The target is a HEAT repeat domain-containing protein from Cyanophyceae.

Target sequence: MRKSAIQVLQKIPDARLLSTLIQTLADEYSDERKEAAIALGNLGNSDAISALQQALDDCDREVTIQAQRAIEKITLSNRLVR

Starting antibody Fv, numbered sequentially along its heavy (H:) and light (L:) chains: VH: QVQLQESGPGLVKPSETLSLTCTVSGGSVISSNYAWGWIRQPPGKGLEWIGSIDYSGRTDYNPSLKSRVTISVDTSKNQFSLKMNSMTAADTAVYYCARVEVRERGGRYPYGSVPVDYWGQGTLVTVSS VL: QSALTQPPSVSGAPGQRVAISCTGSSASILLLRIVHWYQQLPRTAPKLLIYGNNKRASGVPDRFSGSQSGTSASLVITGLQPEDEADYFCQSFGYSLGLHVFGTGTKVTVL

Co-folded model of the target and the binder:
Amino acid sequence: MRKSAIQVLQKIPDARLLSTLIQTLADEYSDERKEAAIALGNLGNSDAISALQQALDDCDREVTIQAQRAIEKITLSNRLVR
Amino acid sequence: QVQLQESGPGLVKPSETLSLTCTVSGGSVISSNYAWGWIRQPPGKGLEWIGSIDYSGRTDYNPSLKSRVTISVDTSKNQFSLKMNSMTAADTAVYYCARVEVRERGGRYPYGSVPVDYWGQGTLVTVSS
Amino acid sequence: QSALTQPPSVSGAPGQRVAISCTGSSASILLLRIVHWYQQLPRTAPKLLIYGNNKRASGVPDRFSGSQSGTSASLVITGLQPEDEADYFCQSFGYSLGLHVFGTGTKVTVL
Repeated sequence: MRKSAIQVLQKIPDARLLSTLIQTLADEYSDERKEAAIALGNLGNSDAISALQQALDDCDREVTIQAQRAIEKITLSNRLVR
Repeated sequence: QVQLQESGPGLVKPSETLSLTCTVSGGSVISSNYAWGWIRQPPGKGLEWIGSIDYSGRTDYNPSLKSRVTISVDTSKNQFSLKMNSMTAADTAVYYCARVEVRERGGRYPYGSVPVDYWGQGTLVTVSS
Repeated sequence: QSALTQPPSVSGAPGQRVAISCTGSSASILLLRIVHWYQQLPRTAPKLLIYGNNKRASGVPDRFSGSQSGTSASLVITGLQPEDEADYFCQSFGYSLGLHVFGTGTKVTVL
């Protein structure tokens, strides 16, 4: 997933988008946490890995699955880019 | 003290549907602290998770079994059930019903940390013509 | 194959120490983040022995202990007693699979 496409759609700096999505991993609603994990995976920024690893401890099954998928997506994306 | 008891046939013909029921006593199937699961153990082999259902009716199924498994709750009888279609000899196993603790004091367990805190006695299901 | 491998058997004399390993497959990226252990006495259902890596279930003697590191976990029984003769299973969650997985099981024999 190209980082620039997500950044254009949201029209905010990549660093602020990253921090906002990481904060959303702690939202009270599991749907928001799930969507944040998906978006972090699409963003492809490896700085999200630590927060996504913590999201593996979520009480909601879908959040944990999407956190793992996001970690895998980021890891593969960074390898392919270089 | 909670008690779980399986009931159902011990013999099932190939291609037929297994139907098992677990009766819960000493607790409620609609408690938000627990999910209710099914686990099986082929003779002389390890344990395999089949699936679970929680108080709100949300189900989690083993992906390799999902197409032929249904878990349901009957709140009026304080029971939960397993149906498994298209049985084969490979499905011969002891079937356990189980209580899964989803809440600990002060909060919910992480999903990957939920222990099975009570098991039924198990019922052998043999698939044979 | 099972995602969690245990030795098929271990044995010890009364009073001795035995250890049971539980090893995740690296291919599944099965991080043994939280591991539970179950004891299955002969001809009985399993029962919870250790949960959350190292916490003993109610009534479990302190001679049972658990630990976890990376893709491996261990159940240790010190001061082995005849009543400890049973099958022991580990359990963890396979995040990539979306599935709770059990170990292959270990028979403990008291000599």

Every structure and binding outcome here is a computed prediction, with no experiment behind it.

## Round 1: CDR-H2 and CDR-H3

First comes H:D60→L/H:P110→F, and the predicted verdict is a badly impaired binder. In the starting design, H:D60 forms a salt bridge with the target's R61, and H:P110 rests against D57 (residues without a prefix are always the target's). Leucine cannot pair charges, and phenylalanine swaps a compact, rigid residue for a bulky one. Either could explain why the variant has no reliable pose. The starting sequence remains our working design.

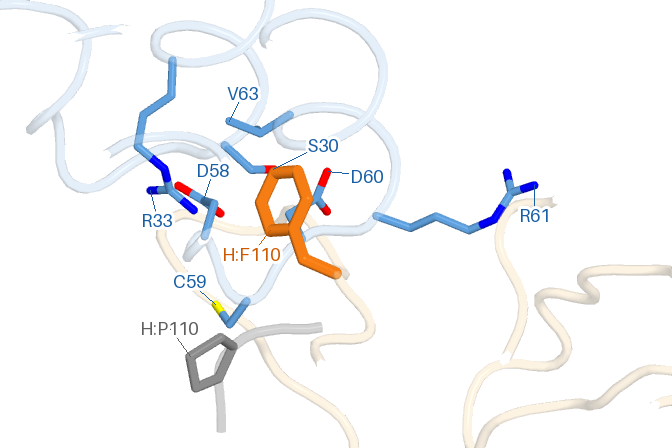
H:P110→F laid onto the earlier pose near D58, C59, D60 and R61, with the old side chain gray, the new one orange and target residues blue. Dashes in these pictures mark polar contacts in a single prediction; the text counts only contacts that most of the models share.

## Round 2: CDR-H1 and CDR-H2

The H:I30→S/H:R58→K variant's predicted binding roughly parallels the working design's. Position H:30 makes no lasting contact with either side chain. At H:58, lysine keeps the salt bridge that arginine makes with the target's D60, suggesting that either positive side chain will serve. Neither mutation is carried forward.

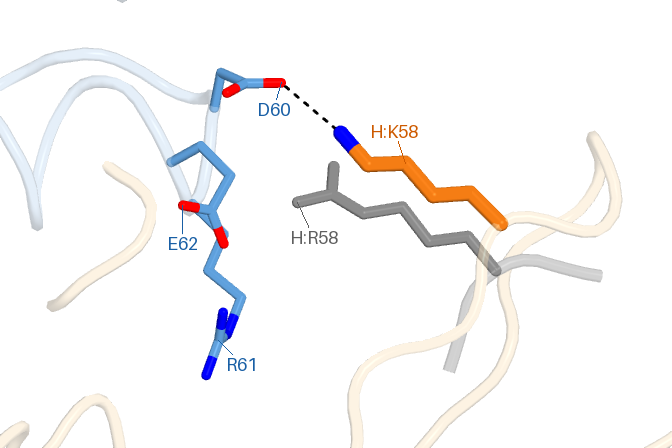
H:R58→K with target residues D60, R61 and E62.

## Round 3: CDR-H3 and CDR-L1

With H:Y111→V/L:R33→L, the antibody is expected to bind far more weakly, and no dependable pose emerges. H:Y111 normally lies across C59, D60 and R61 while its backbone hydrogen-bonds to that of D58. L:R33 presses on L56 and forms a salt bridge with D57. Valine is probably too short to cover that loop, and leucine has no charge to offer D57, but the two effects cannot be separated.

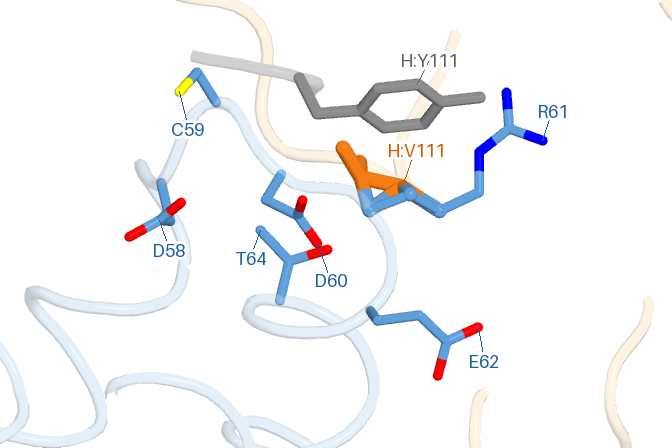
H:Y111→V beside the target's D58, C59, D60 and R61.

## Round 4: CDR-H3 and CDR-L1

Next is H:Y109→L/L:S28→I, and the predicted verdict is a greatly improved binder. H:109 only grazes C59 as either tyrosine or leucine, and L:28 has no steady contact before or after. The salt bridge from H:D60 to R61 even disappears, so the contacts do not explain the gain. One or both mutations may help the loops settle into a suitable shape. This pair joins the working design.

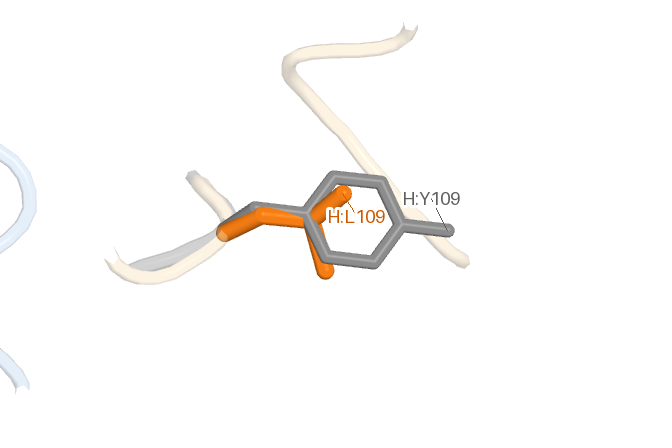
H:Y109→L, with no target residue near enough to draw.

## Round 5: CDR-H3 and CDR-L3

The H:L109→W/L:Y95→V variant's computed binding falls far below the working design's. L:Y95 lies against L56, T64 and Q68, a stretch of helical surface that a small valine would struggle to span. Tryptophan also adds considerable bulk at H:109, which only brushes C59. The variant lacks a reliable pose, and either mutation could be responsible.

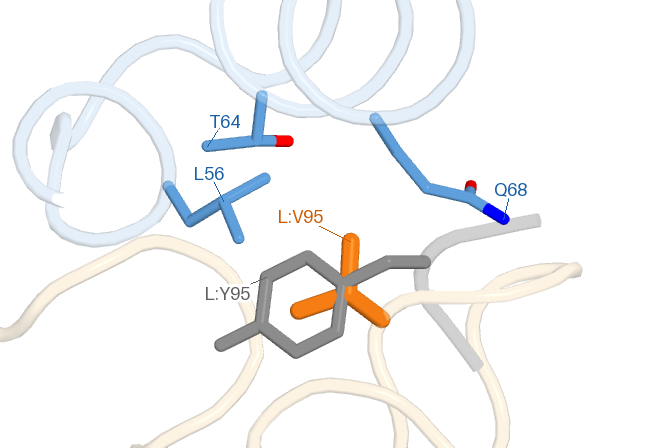
L:Y95→V with the target's L56, T64 and Q68.

## Round 6: CDR-H2 and CDR-L3

H:D60→E/L:Y95→N is predicted to bind much more weakly than the working design, with no convincing placement on the target. Glutamate keeps the charge of H:D60 but is one carbon longer, which may fit poorly against R61. Asparagine gives up the flat ring that L:Y95 lays on L56, T64 and Q68. Even the conservative half of this pair cannot be assumed harmless.

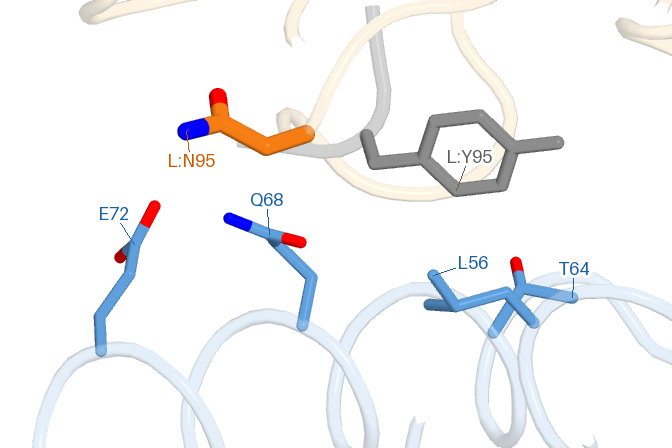
L:Y95→N laid onto the earlier pose beside L56, T64, Q68 and E72.

## Round 7: CDR-H3 and CDR-L1

For H:R108→I/L:R33→W, the computed verdict is a severely weakened binder. H:R108 normally leans on C59, while L:R33 meets L56 and pairs with D57. The mutations remove two positive charges from a binder facing the acidic D57, D58 and D60. Tryptophan might cover L56, but it cannot replace a salt bridge, and the variant finds no trustworthy pose.

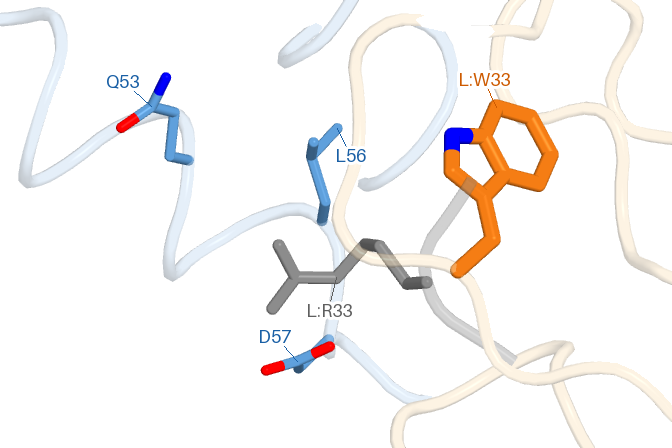
L:R33→W laid onto the earlier pose near Q53, L56 and D57.

## Round 8: CDR-L1

The L:L31→T/L:R33→N variant is predicted to underperform the working design by a wide margin, and its pose is uncertain. L:L31 has no steady contact to lose, so suspicion falls on L:R33. Asparagine is polar, but it has neither the reach to lie along L56 nor the charge to pair with D57. Three different replacements of this arginine have now accompanied large losses, though always alongside another mutation.

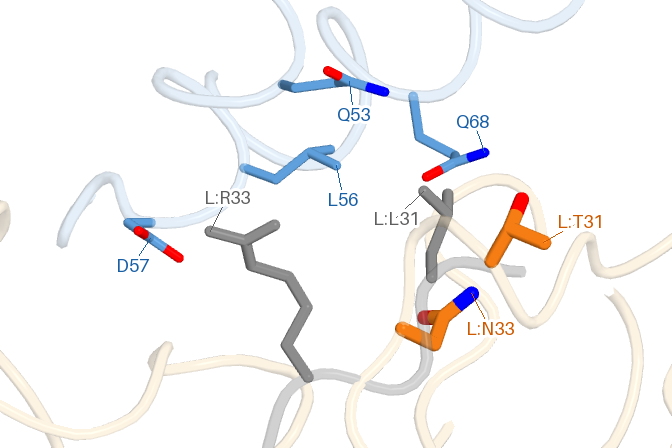
L:R33→N and L:L31→T with target residues Q53, L56, D57 and Q68.

## Round 9: CDR-L3

With L:F93→L/L:Y95→R, modelled binding is far weaker and no clear pose remains. This pair removes two aromatic rings from one loop: L:F93 skims T64, and L:Y95 covers L56, T64 and Q68. Arginine is long enough to reach these residues, but a flexible, charged chain is probably a poor substitute for a ring on this uncharged patch.

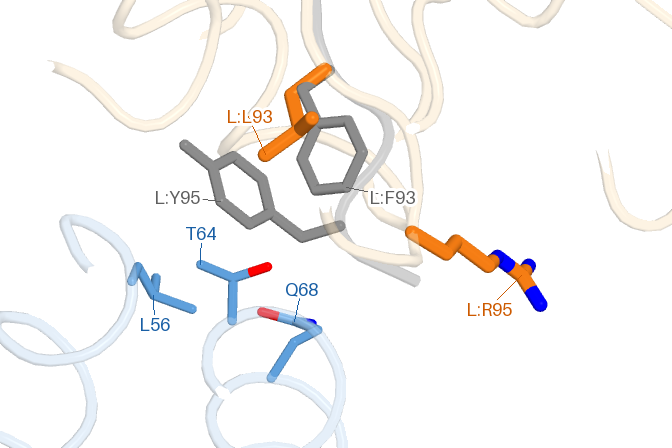
L:Y95→R and L:F93→L laid onto the earlier pose beside L56, T64 and Q68.

## Round 10: CDR-L1 and CDR-L3

Now comes L:L31→E/L:H100→W, and the predicted verdict is an impaired binder. Neither position holds a steady contact with the target before or after, so the contacts offer no explanation. An extra negative charge may be unwelcome opposite an acidic site, or the larger tryptophan may disturb CDR-L3. The working design stays as it is.

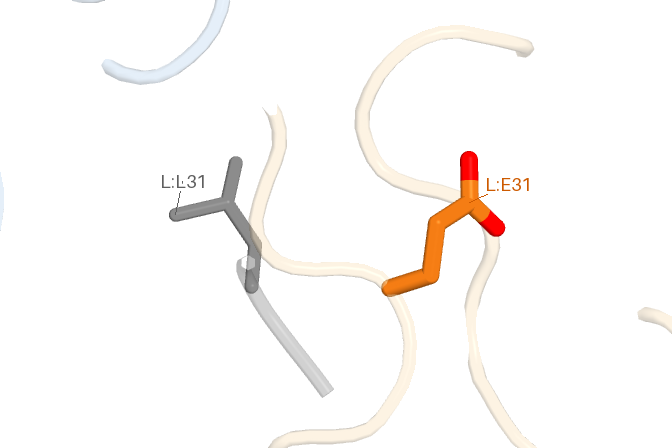
L:L31→E with the old binder laid onto the new pose and no target residue close enough to draw.

## Round 11: CDR-H3

The H:R108→K/H:L109→R variant's expected binding trails the working design's by a long way. H:R108 normally rests on C59, with H:L109 just at its edge, and the variant has no reliable pose. The pair adds a positive charge, so simply making the binder more basic is not enough. Arginine's shape may matter at H:108, or H:109 may need a modest hydrophobic side chain.

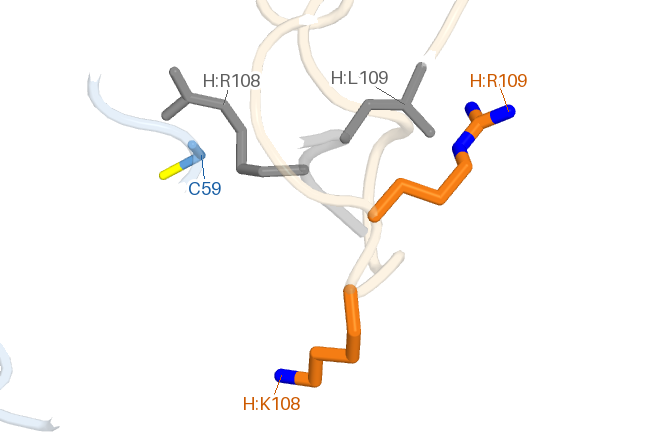
H:R108→K and H:L109→R laid onto the earlier pose near C59.

## Round 12: CDR-H3 and CDR-L3

H:P110→H/L:F93→S is computed to bind much more weakly, without a credible pose. H:P110 sits against D57, and proline also restricts the backbone right beside H:Y111. Histidine, like phenylalanine in round 1, is larger and releases that restraint. Serine at L:93 meanwhile removes a ring that only skims T64 but may support its own loop. Either change could account for the loss.

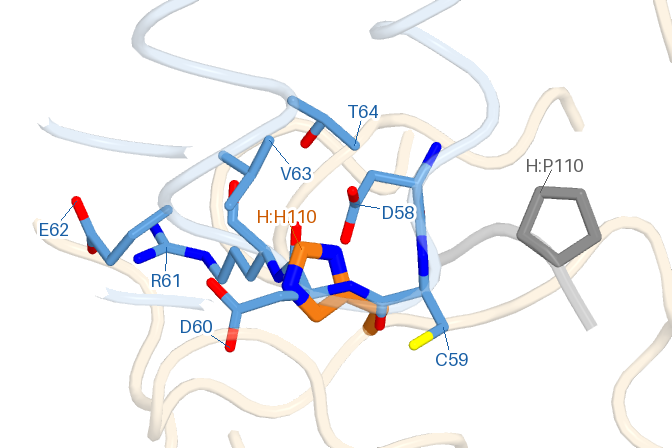
H:P110→H laid onto the earlier pose near D58, C59, D60 and R61.

## Round 13: CDR-H3 and CDR-L1

For H:E104→Q/L:L31→A, the predicted verdict is an improved binder. Neither position makes steady contact in either form, but elsewhere the salt bridge between H:D60 and R61 returns. Glutamine removes a negative charge, which may ease the approach to the acidic site, and alanine trims a side chain in CDR-L1. Any such effect is indirect, and neither mutation can claim the credit alone. Both enter the working design.

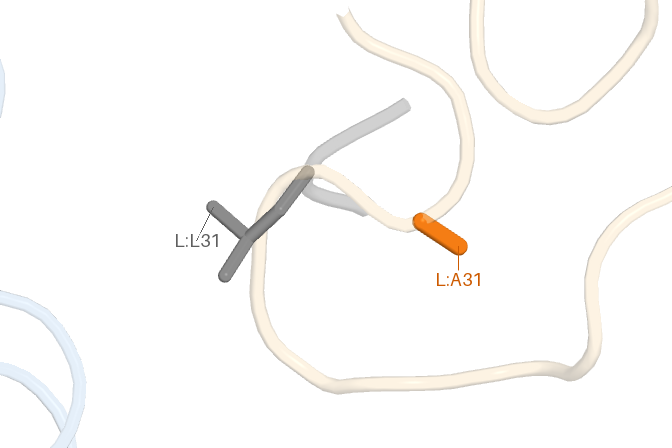
L:L31→A with the old binder laid onto the new pose and no target residue near enough to draw.

## Round 14: CDR-H3 and CDR-L3

The H:Y111→F/L:Y95→H variant's predicted binding underperforms the working design's. Phenylalanine keeps the backbone hydrogen bond to D58 and the packing against C59 and R61. Histidine still covers L56, T64 and Q68 and adds a hydrogen bond to the backbone of L56, while L:F93 gains contact with I65.

These contacts do not explain the decline, and the working design keeps both tyrosines. Still, the pose survives here, unlike with the nonaromatic replacements, which suggests that rings matter at these positions.

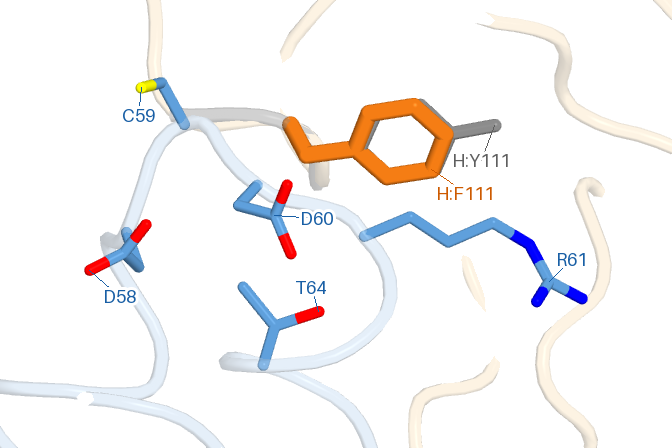
H:Y111→F with target residues D58, C59, D60, R61 and T64.

## Round 15: CDR-H3 and CDR-L3

With H:R108→W/L:G98→Y, the antibody is expected to bind far more weakly. Tryptophan loses the contact that H:R108 has with C59. In place of the backbone hydrogen bond from L:G98 to R61, tyrosine presses against R61, T64 and I65.

The binder shifts: H:D60 and H:Y111 no longer pack against R61, and H:Y111 loses its backbone bond to D58. A plausible reading is that the new ring wedges into a space that only a small residue fits, though tryptophan may contribute too.

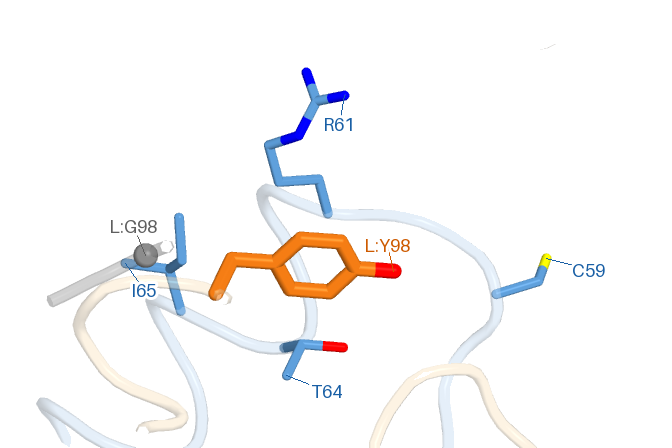
L:G98→Y with the target's C59, R61, T64 and I65.

## What this target wants

The best design overall comes from round 13 and carries H:E104→Q/H:Y109→L/L:S28→I/L:L31→A. It is predicted to bind far better than the starting antibody, with moderate confidence in the modelled interface.

Final sequence: VH: QVQLQESGPGLVKPSETLSLTCTVSGGSVISSNYAWGWIRQPPGKGLEWIGSIDYSGRTDYNPSLKSRVTISVDTSKNQFSLKMNSMTAADTAVYYCARVEVRQRGGRLPYGSVPVDYWGQGTLVTVSS VL: QSALTQPPSVSGAPGQRVAISCTGSSAIILALRIVHWYQQLPRTAPKLLIYGNNKRASGVPDRFSGSQSGTSASLVITGLQPEDEADYFCQSFGYSLGLHVFGTGTKVTVL

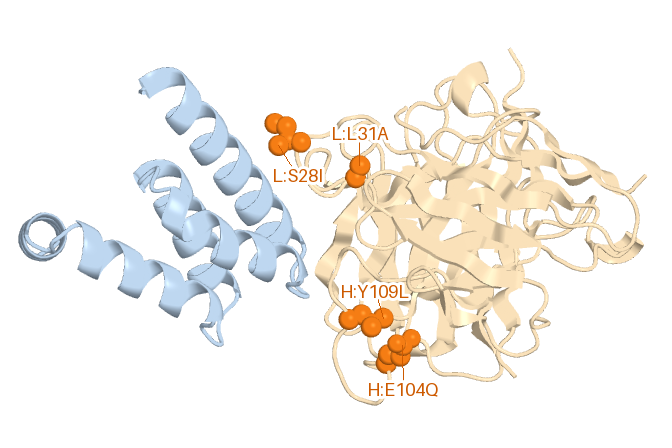
The final complex, with the target pale blue, the binder pale orange and side chains that differ from the start shown as orange spheres.

The predictions favor matching the target's charges at specific positions: arginine at L:33 for D57, arginine or lysine at H:58 for the target's D60, and aspartate at H:60 for R61. They also favor two tyrosines, with H:Y111 covering C59 and R61 while its backbone bonds to D58, and L:Y95 spanning L56, T64 and Q68.

Around these, the favored design keeps H:R108 against C59, a compact proline at H:110 against D57, and glycine at L:98, whose backbone bonds to R61. L:S96 hydrogen-bonds to E72, though it is never varied.

Because every mutation comes in a pair, these preferences are inferences. The predictions argue against neutralizing L:R33, replacing either tyrosine with a nonaromatic residue, or adding bulk at H:110 or L:98. Both predicted gains come from positions with little or no direct contact, so the favored approach is to preserve the central contacts and adjust the loop residues around them.